# Shaping a minibinder against a bacterial BFN domain-containing protein

The starting design, a 77-residue minibinder of four strands and a helix, meets its bacterial target, a BFN domain-containing protein, in three places. Its first strand pairs with the target's strand at Gln12 to Leu16. Its helix lies against the target's helix around Phe49, and its sheet holds the target's C-terminal stretch around Leu150 and Phe153.

Target: MSETKLLEVSVQGIALDHDRSHPVVLLKTLEDEEVLPIWIGTAEATAIFTVLAGRSFERPMTHDLLKIIIDVLGARVGRIEITGIQNDTYFARIILNRGEDVFYIDARPSDSIALALRAEAPLFIDKELFDKYKRRVNLGEGEDDIDDGLDDFESNDFDEFEF

Starting design: KKILKEYIFILPDGSRHELIVVYDDEDGLYRTYKFQFNGNGELLKKKRKTFKTKDELDENIKEFLEIMLDIFLEALQ

Predicted structure:
């Protein structure tokens, strides 16, 4: 319990199945080929996706406003941590720093991720949680090693620019 | 060869789109590798692009992500 090990993760992508009502955010560690899927809401997936793509909508999104409020109060998003799962629901916490004060805010993983991306704050997950629920996604043409898949490119497969 | 970032998007028609971002320390160049699979898992398209600078690389990544976002938003209607 108190010896929780954390892994840094990043958003690898979003899966939206044919139902369109069950978006999944995919989280990946630097060194593991497997990913952790987290089911999120459509609005939260949009919030995550728009910041990944660097797109601004005509109106500020809620998570943009949340970041502004944190900034105005003199705090900073230090990191987020995805800490557990209960009844198939993941939960997270947002770690805020203000001077020497540290605040821990319980939050949904979707909101935490959306905020962390806007604040450029690192994302972490409990190692045991990641190892238990991770799943394999083969990148490239299903190669066991991405480098092998990348070596299969031929010049006529490319729309490339030499510099 | 160092993999900097990997992206995967699975869209409502079942298609899968992947982008793999690489820095090649042998020639000092950046590369993106793009893959598109249909809903049956069959590879439809693969492309490699090469960039001299990080800024050019980042613009290509942003372009890919914007296209994925457009498809995602259209699926939500």
């Amino acid at each position: 319990m108190s010896e929780t090990k954390l892994l840094e993760v990043s958003v690898q992508g979003i899966a939206l199945d044919h139902d369109r009502s069950h978006p999944v955010v995919l989280l990946k560690t630097l060194e593991d080929e497997e990913v952790l899927p987290i089911w999120i809401g459509t609005a939260e997936a949009t919030a995550i996706f728009t910041v990944l793509a660097g797109r601004s909508f005509e109106r500020p999104m809620t998570h943009d406003l949340l970041k502004i409020i944190i900034d105005v109060l003199g705090a900073r998003v230090g990191r987020i941590e995805i800490t557990g799962i209960q009844n198939d629901t993941y939960f997270a916490r947002i770690i805020l720093n203000r001077g020497e004060d540290v605040f821990y805010i319980d939050a949904r993983p979707s909101d935490s991720i959306a905020l962390a991306l806007r604040a450029e704050a690192p994302l972490f997950i409990d190692k045991e949680l990641f190892d238990k629920y991770k799943r394999r996604v083969n990148l490239g043409e299903g190669e066991d090693d991405i480098d092998d898949g990348l070596d299969d490119f031929e010049s006529n497969d490319f729309d490339e620019f030499e510099f | 060869k160092k993999i900097l970032k990997e992206y995967i998007f699975i869209l409502p028609d079942g298609s899968r789109h992947e982008l793999i971002v690489v820095y090649d320390d042998e020639d000092g160049l950046y590369r993106t590798y793009k893959f598109q699979f249909n809903g049956n898992g069959e590879l439809l398209k693969k492309k490699r692009k090469t960039f001299k600078t990080k800024d050019e690389l980042d613009e290509n990544i942003k372009e890919f992500l914007e296209i994925m976002l457009d498809i995602f938003l259209e699926a939500l209607q």

All structures and binding changes here are computed predictions rather than measurements. Each step is compared with the parent sequence, the best design up to that point.

## The helix and the sheet face

Step 1 makes L43Q, L69V and F72H, and the modeled complex suggests much looser binding. In the parent, binder Leu43 touches target Glu141, while Leu69 and Phe72 flank target Phe49. The variant has no reliable placement. A smaller side chain at 69 and a polar ring at 72 may weaken this hydrophobic patch.

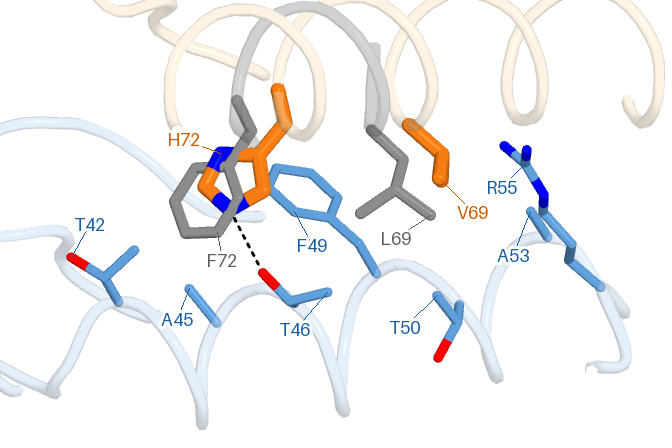
F72H and L69V near target Thr46, Phe49 and Ala53, with old side chains gray, new ones orange and target residues blue. Only one of the repeated predictions is pictured each time, with dashes for its possible hydrogen bonds; only those that persist from model to model count as bonds in the text.

In step 2, predicted binding after Q36K and L69F is far weaker. Binder Gln36 has no lasting contact, whereas Leu69 rests on target Phe49, Thr50, Ala53 and Arg55. The variant's position is too uncertain to show which change is responsible.

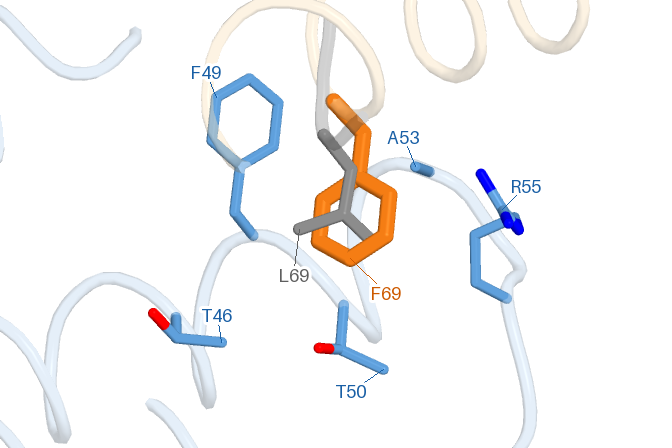
L69F near target Phe49, Thr50, Ala53 and Arg55.

Given K46W, R48F and L76Y in step 3, the model expects greatly diminished binding. Binder Lys46 and Arg48 originally lie against target Phe153, and Leu76 touches target Thr42. Aromatic replacements remove two positive charges beside an acidic stretch, including Lys46's salt bridge to target Glu141. That may matter, but no dependable complex emerges.

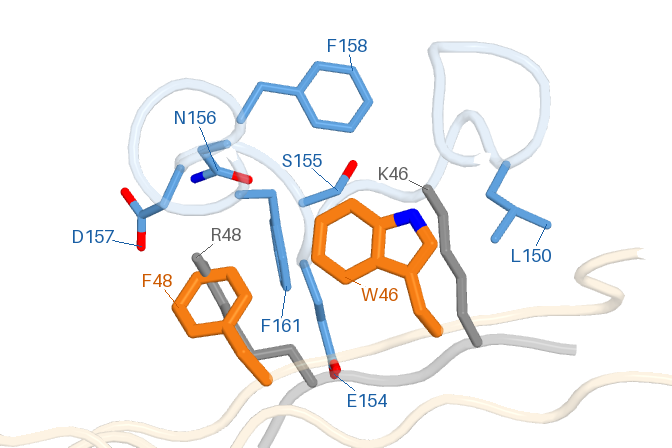
R48F and K46W near target Glu154, Asp157 and Phe158.

The predicted outcome of F35M, K47T and L73V in step 4 is a large loss. Binder Phe35 covers target Gly140, Glu141, Leu150 and Phe153, whereas Met35 holds nothing steadily. Binder Thr47 reaches target Glu162, and position 73 loses a faint contact. Removing the broad ring is the likeliest cost.

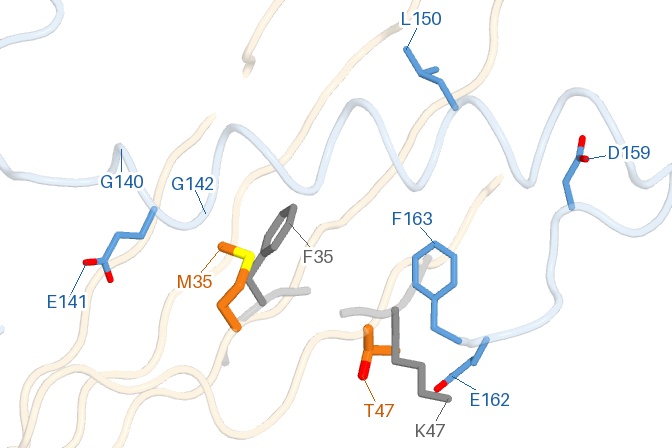
K47T and F35M near target Glu141, Leu150 and Glu162.

When step 5 introduces I3L, F51L and E66Y, predicted affinity falls sharply. Binder Leu3 loses isoleucine's contact with target Ile146, position 51 stays off the interface, and Tyr66 leans on target Arg55, which glutamate only grazed. These modest shifts do not explain so large a drop.

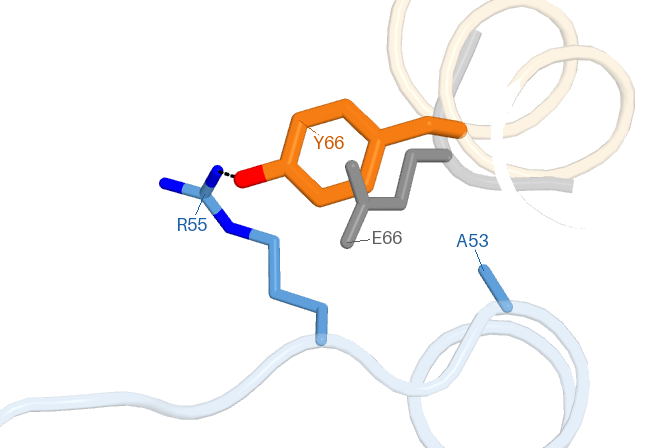
E66Y near target Ala53 and Arg55.

With L43V and K52R in step 6, predicted affinity is neither gained nor lost. The shorter binder Val43 only brushes target Glu141, and position 52 stays clear of the target, so Leu43's contact appears dispensable. The starting design remains the parent.

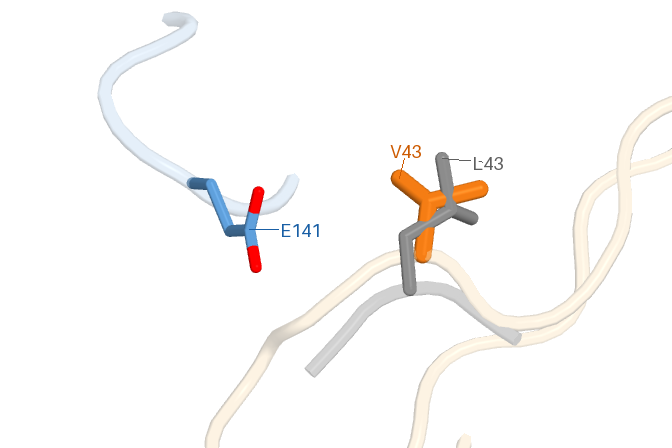
L43V near target Glu141.

## The rim of the interface

Step 7 makes R16Y, E66S and I67V, and the modeled complex suggests tighter binding. Binder Arg16 hardly reaches the target, but Tyr16 lies on target Leu139 and hydrogen bonds to its backbone. Binder Ser66 hydrogen bonds with target Arg55, perhaps because a small side chain allows a closer approach. Position 67 has no steady contact either way. The credit cannot be divided, and all three changes enter the parent sequence.

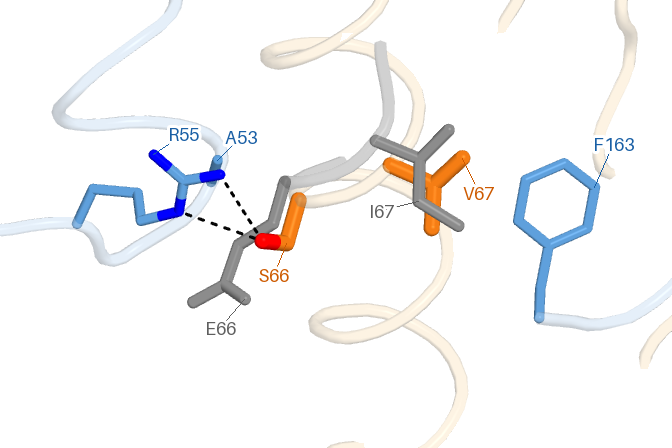
E66S and I67V near target Ala53, Arg55 and Phe163.

In step 8, predicted binding after Y33F and L76V is about the same. Binder Phe33 still meets target Leu150 and Phe153, and Val76 still meets target Leu16 and Thr42. Neither the hydroxyl nor the longer side chain seems necessary. The parent is retained.

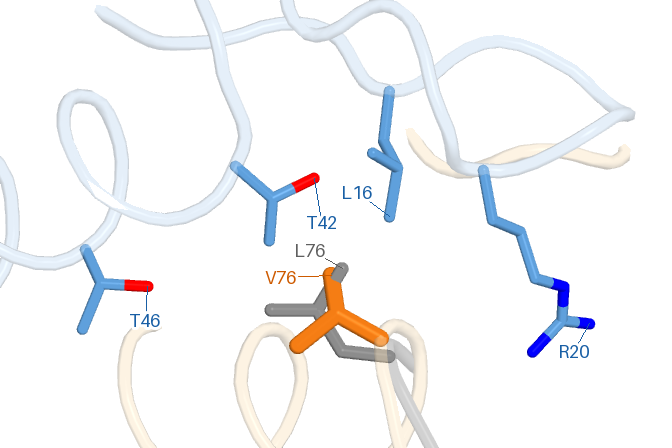
L76V near target Leu16 and Thr42.

Given F64Y and L73Y in step 9, the model expects much diminished binding. Binder position 64 stays out of contact, while Tyr73 presses on target Thr46, which leucine only skimmed. Elsewhere, binder Phe9 loses target Ile14 and Ala75 loses its hydrogen bond to target Arg20. The new rings may disturb how the helix sits.

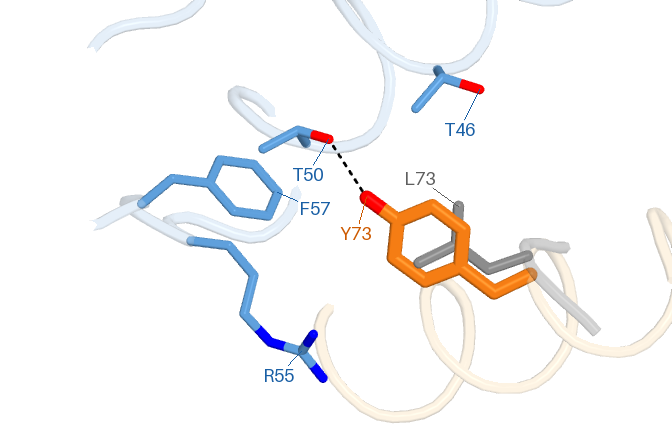
L73Y near target Thr46, Thr50 and Arg55.

The predicted outcome of K45Y and K47I in step 10 is a loss. In this parent, binder Lys47 forms a salt bridge with target Glu162; isoleucine cannot, and only grazes target Phe153. Position 45 remains uninvolved, and binder Tyr16 loses its hydrogen bond. Positive charge plausibly suits this acidic tail better.

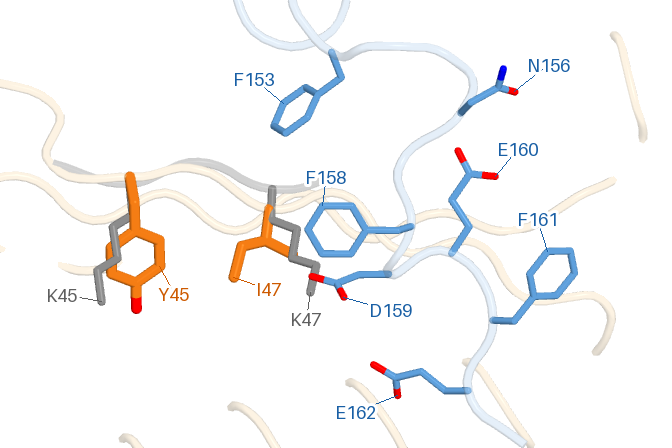
K47I and K45Y near target Phe153, Asp159 and Glu162.

## The paired strand and the neighboring helix

When step 11 introduces K1N, I10W and S66R, predicted affinity falls steeply. Binder Asn1 loses the salt bridge to target Asp151, and Arg66 trades serine's bonds with target Arg55 for one to Ala53. Binder Trp10 keeps its backbone pairing with target Leu16 but loses that with Ile14. The binder shifts, and its Lys5 releases target Ser10 and Val11, suggesting that the bulky ring pries at the paired strands.

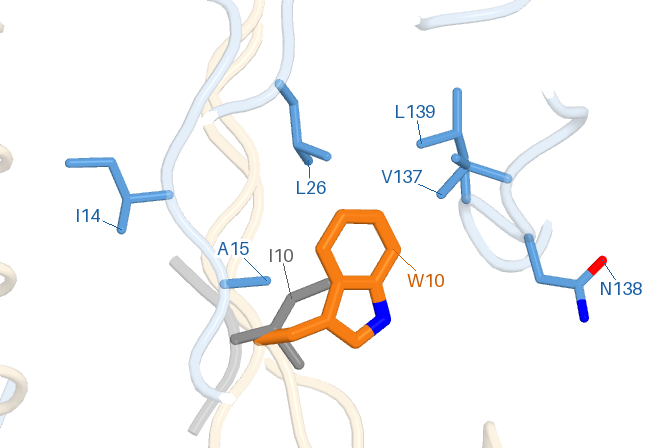
I10W near target Ile14, Ala15 and Val137.

With Y7N, I20M and K46Y in step 12, much predicted affinity is lost. Binder Asn7 gains a hydrogen bond to the backbone of target Gln12, but Met20 loses target Ile146. Binder Tyr46 engages target Phe161 instead of Asp152 and Phe153. The binder again shifts and its Lys5 lets go, so the new bonds apparently fail to repay the old.

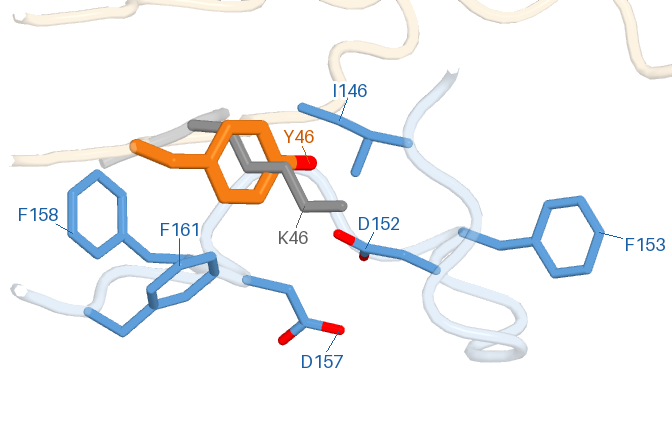
K46Y near target Asp152, Phe153 and Phe161.

Step 13 makes F9W and F72Y, and the modeled complex suggests much looser binding. Both new rings keep target Phe49 but lose Ile14, and binder Lys5 loses its hydrogen bonds. Binder Tyr72 does bond to target Thr42 and Thr46, yet this site may fit plain phenyl rings better than larger, more polar ones.

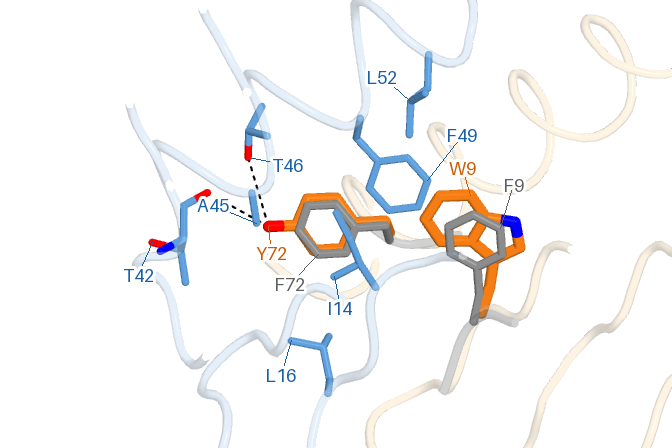
F72Y and F9W near target Ile14, Thr42, Thr46 and Phe49.

In step 14, predicted binding after E63F and F72R is far weaker. Binder Glu63 has no steady partner, but Phe72 sits among target Ile14, Leu16, Ala45, Thr46 and Phe49. Burying a charge there would be costly, although the variant cannot be placed reliably enough to confirm this.

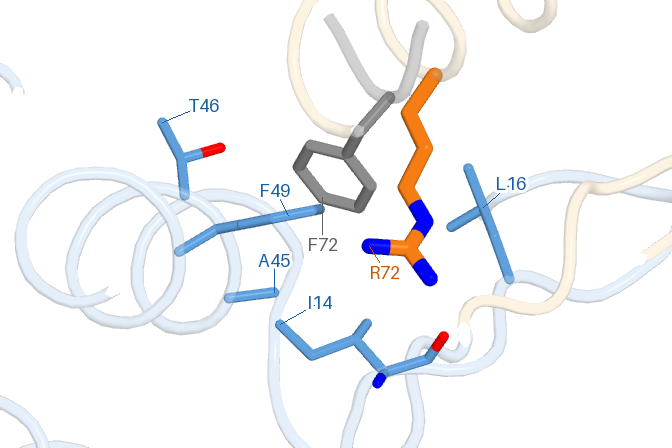
F72R, laid onto the earlier design's pose, near target Ile14, Leu16 and Phe49.

## The target's tail and the helix edge

Given K1R and F64W in step 15, the model expects improved binding. Binder Arg1 keeps the salt bridge to target Asp151 and also lies against Leu150. Binder Trp64 reaches target Phe163, which neither phenylalanine nor tyrosine held, probably thanks to its larger ring system. Either change could supply the gain, and both join the parent sequence.

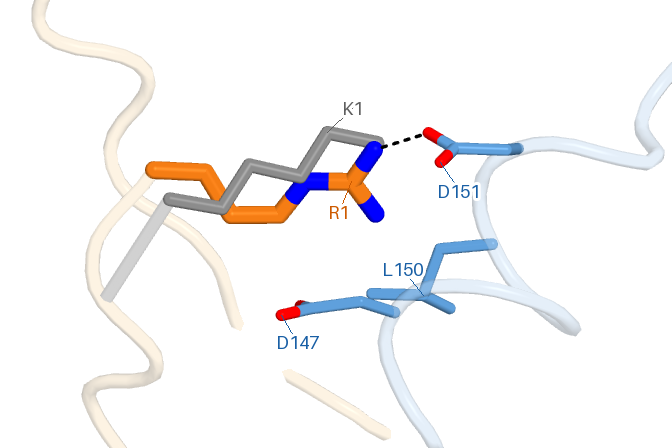
K1R near target Asp147, Leu150 and Asp151.

The predicted outcome of I8V, G41N and L69F in step 16 is essentially no change, and the parent stays. Binder Val8 preserves the backbone pairing with target Gln12 and Ile14, and Asn41 only skims the target's loop near Gly140. Binder Phe69 adds target Thr46 and Thr50 to leucine's partners without evident benefit.

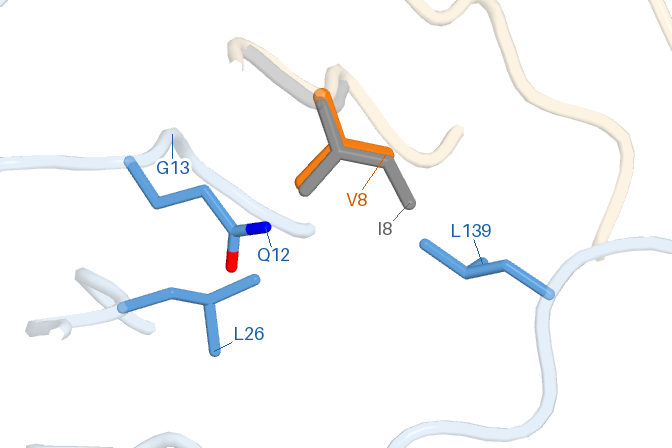
I8V near target Gln12, Gly13 and Leu139.

When step 17 introduces E18Q and L69F, predicted affinity holds, and the parent again stays. Binder position 18 has no steady contact either way, and Phe69 spreads over the same wider patch. Phenylalanine is thus tolerated in this background, so the loss in step 2 may reflect Q36K or the earlier parent.

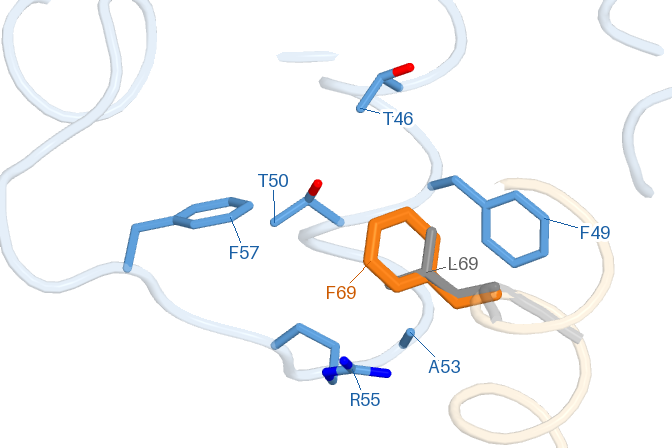
L69F near target Thr46, Phe49, Thr50 and Arg55.

## What the target asks of a binder

The best design comes from step 15 and carries K1R, R16Y, F64W, E66S and I67V. It is predicted to bind far better than the start, with a confidently modeled interface.

Final design: RKILKEYIFILPDGSYHELIVVYDDEDGLYRTYKFQFNGNGELLKKKRKTFKTKDELDENIKEWLSVMLDIFLEALQ

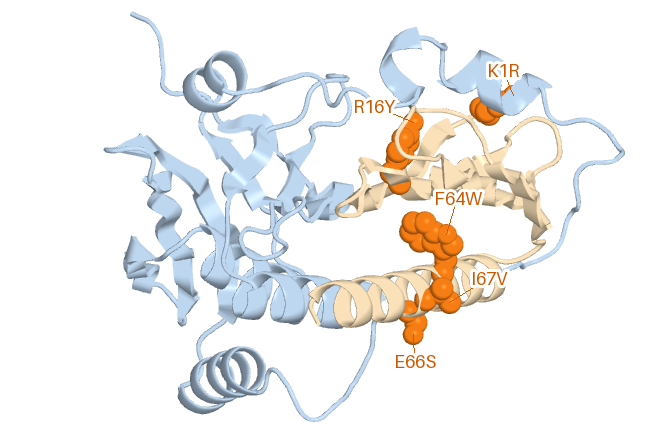
The final complex, with the target pale blue, the binder pale orange and side chains that differ from the start as orange spheres.

The predictions favor an undisturbed pairing with the target's strand, with branched aliphatic side chains at binder positions 8 and 10 and Lys5 bonding to target Ser10 and Val11. Around target Ile14 and Phe49, they favor phenylalanine at binder positions 9 and 72, with leucine or phenylalanine at 69.

Along the target's acidic, aromatic-rich tail, they favor rings at binder positions 33 and 35, tryptophan at 64, and positive side chains at 1 and 46 to 48. At the rim, binder Tyr16 suits target Leu139, and Ser66 suits target Arg55.

Because every change came in company, these preferences are inferences. The predictions argue against enlarging binder positions 9 and 10, placing polar or charged groups at 72, and trading the tail-facing charges for hydrophobic bulk.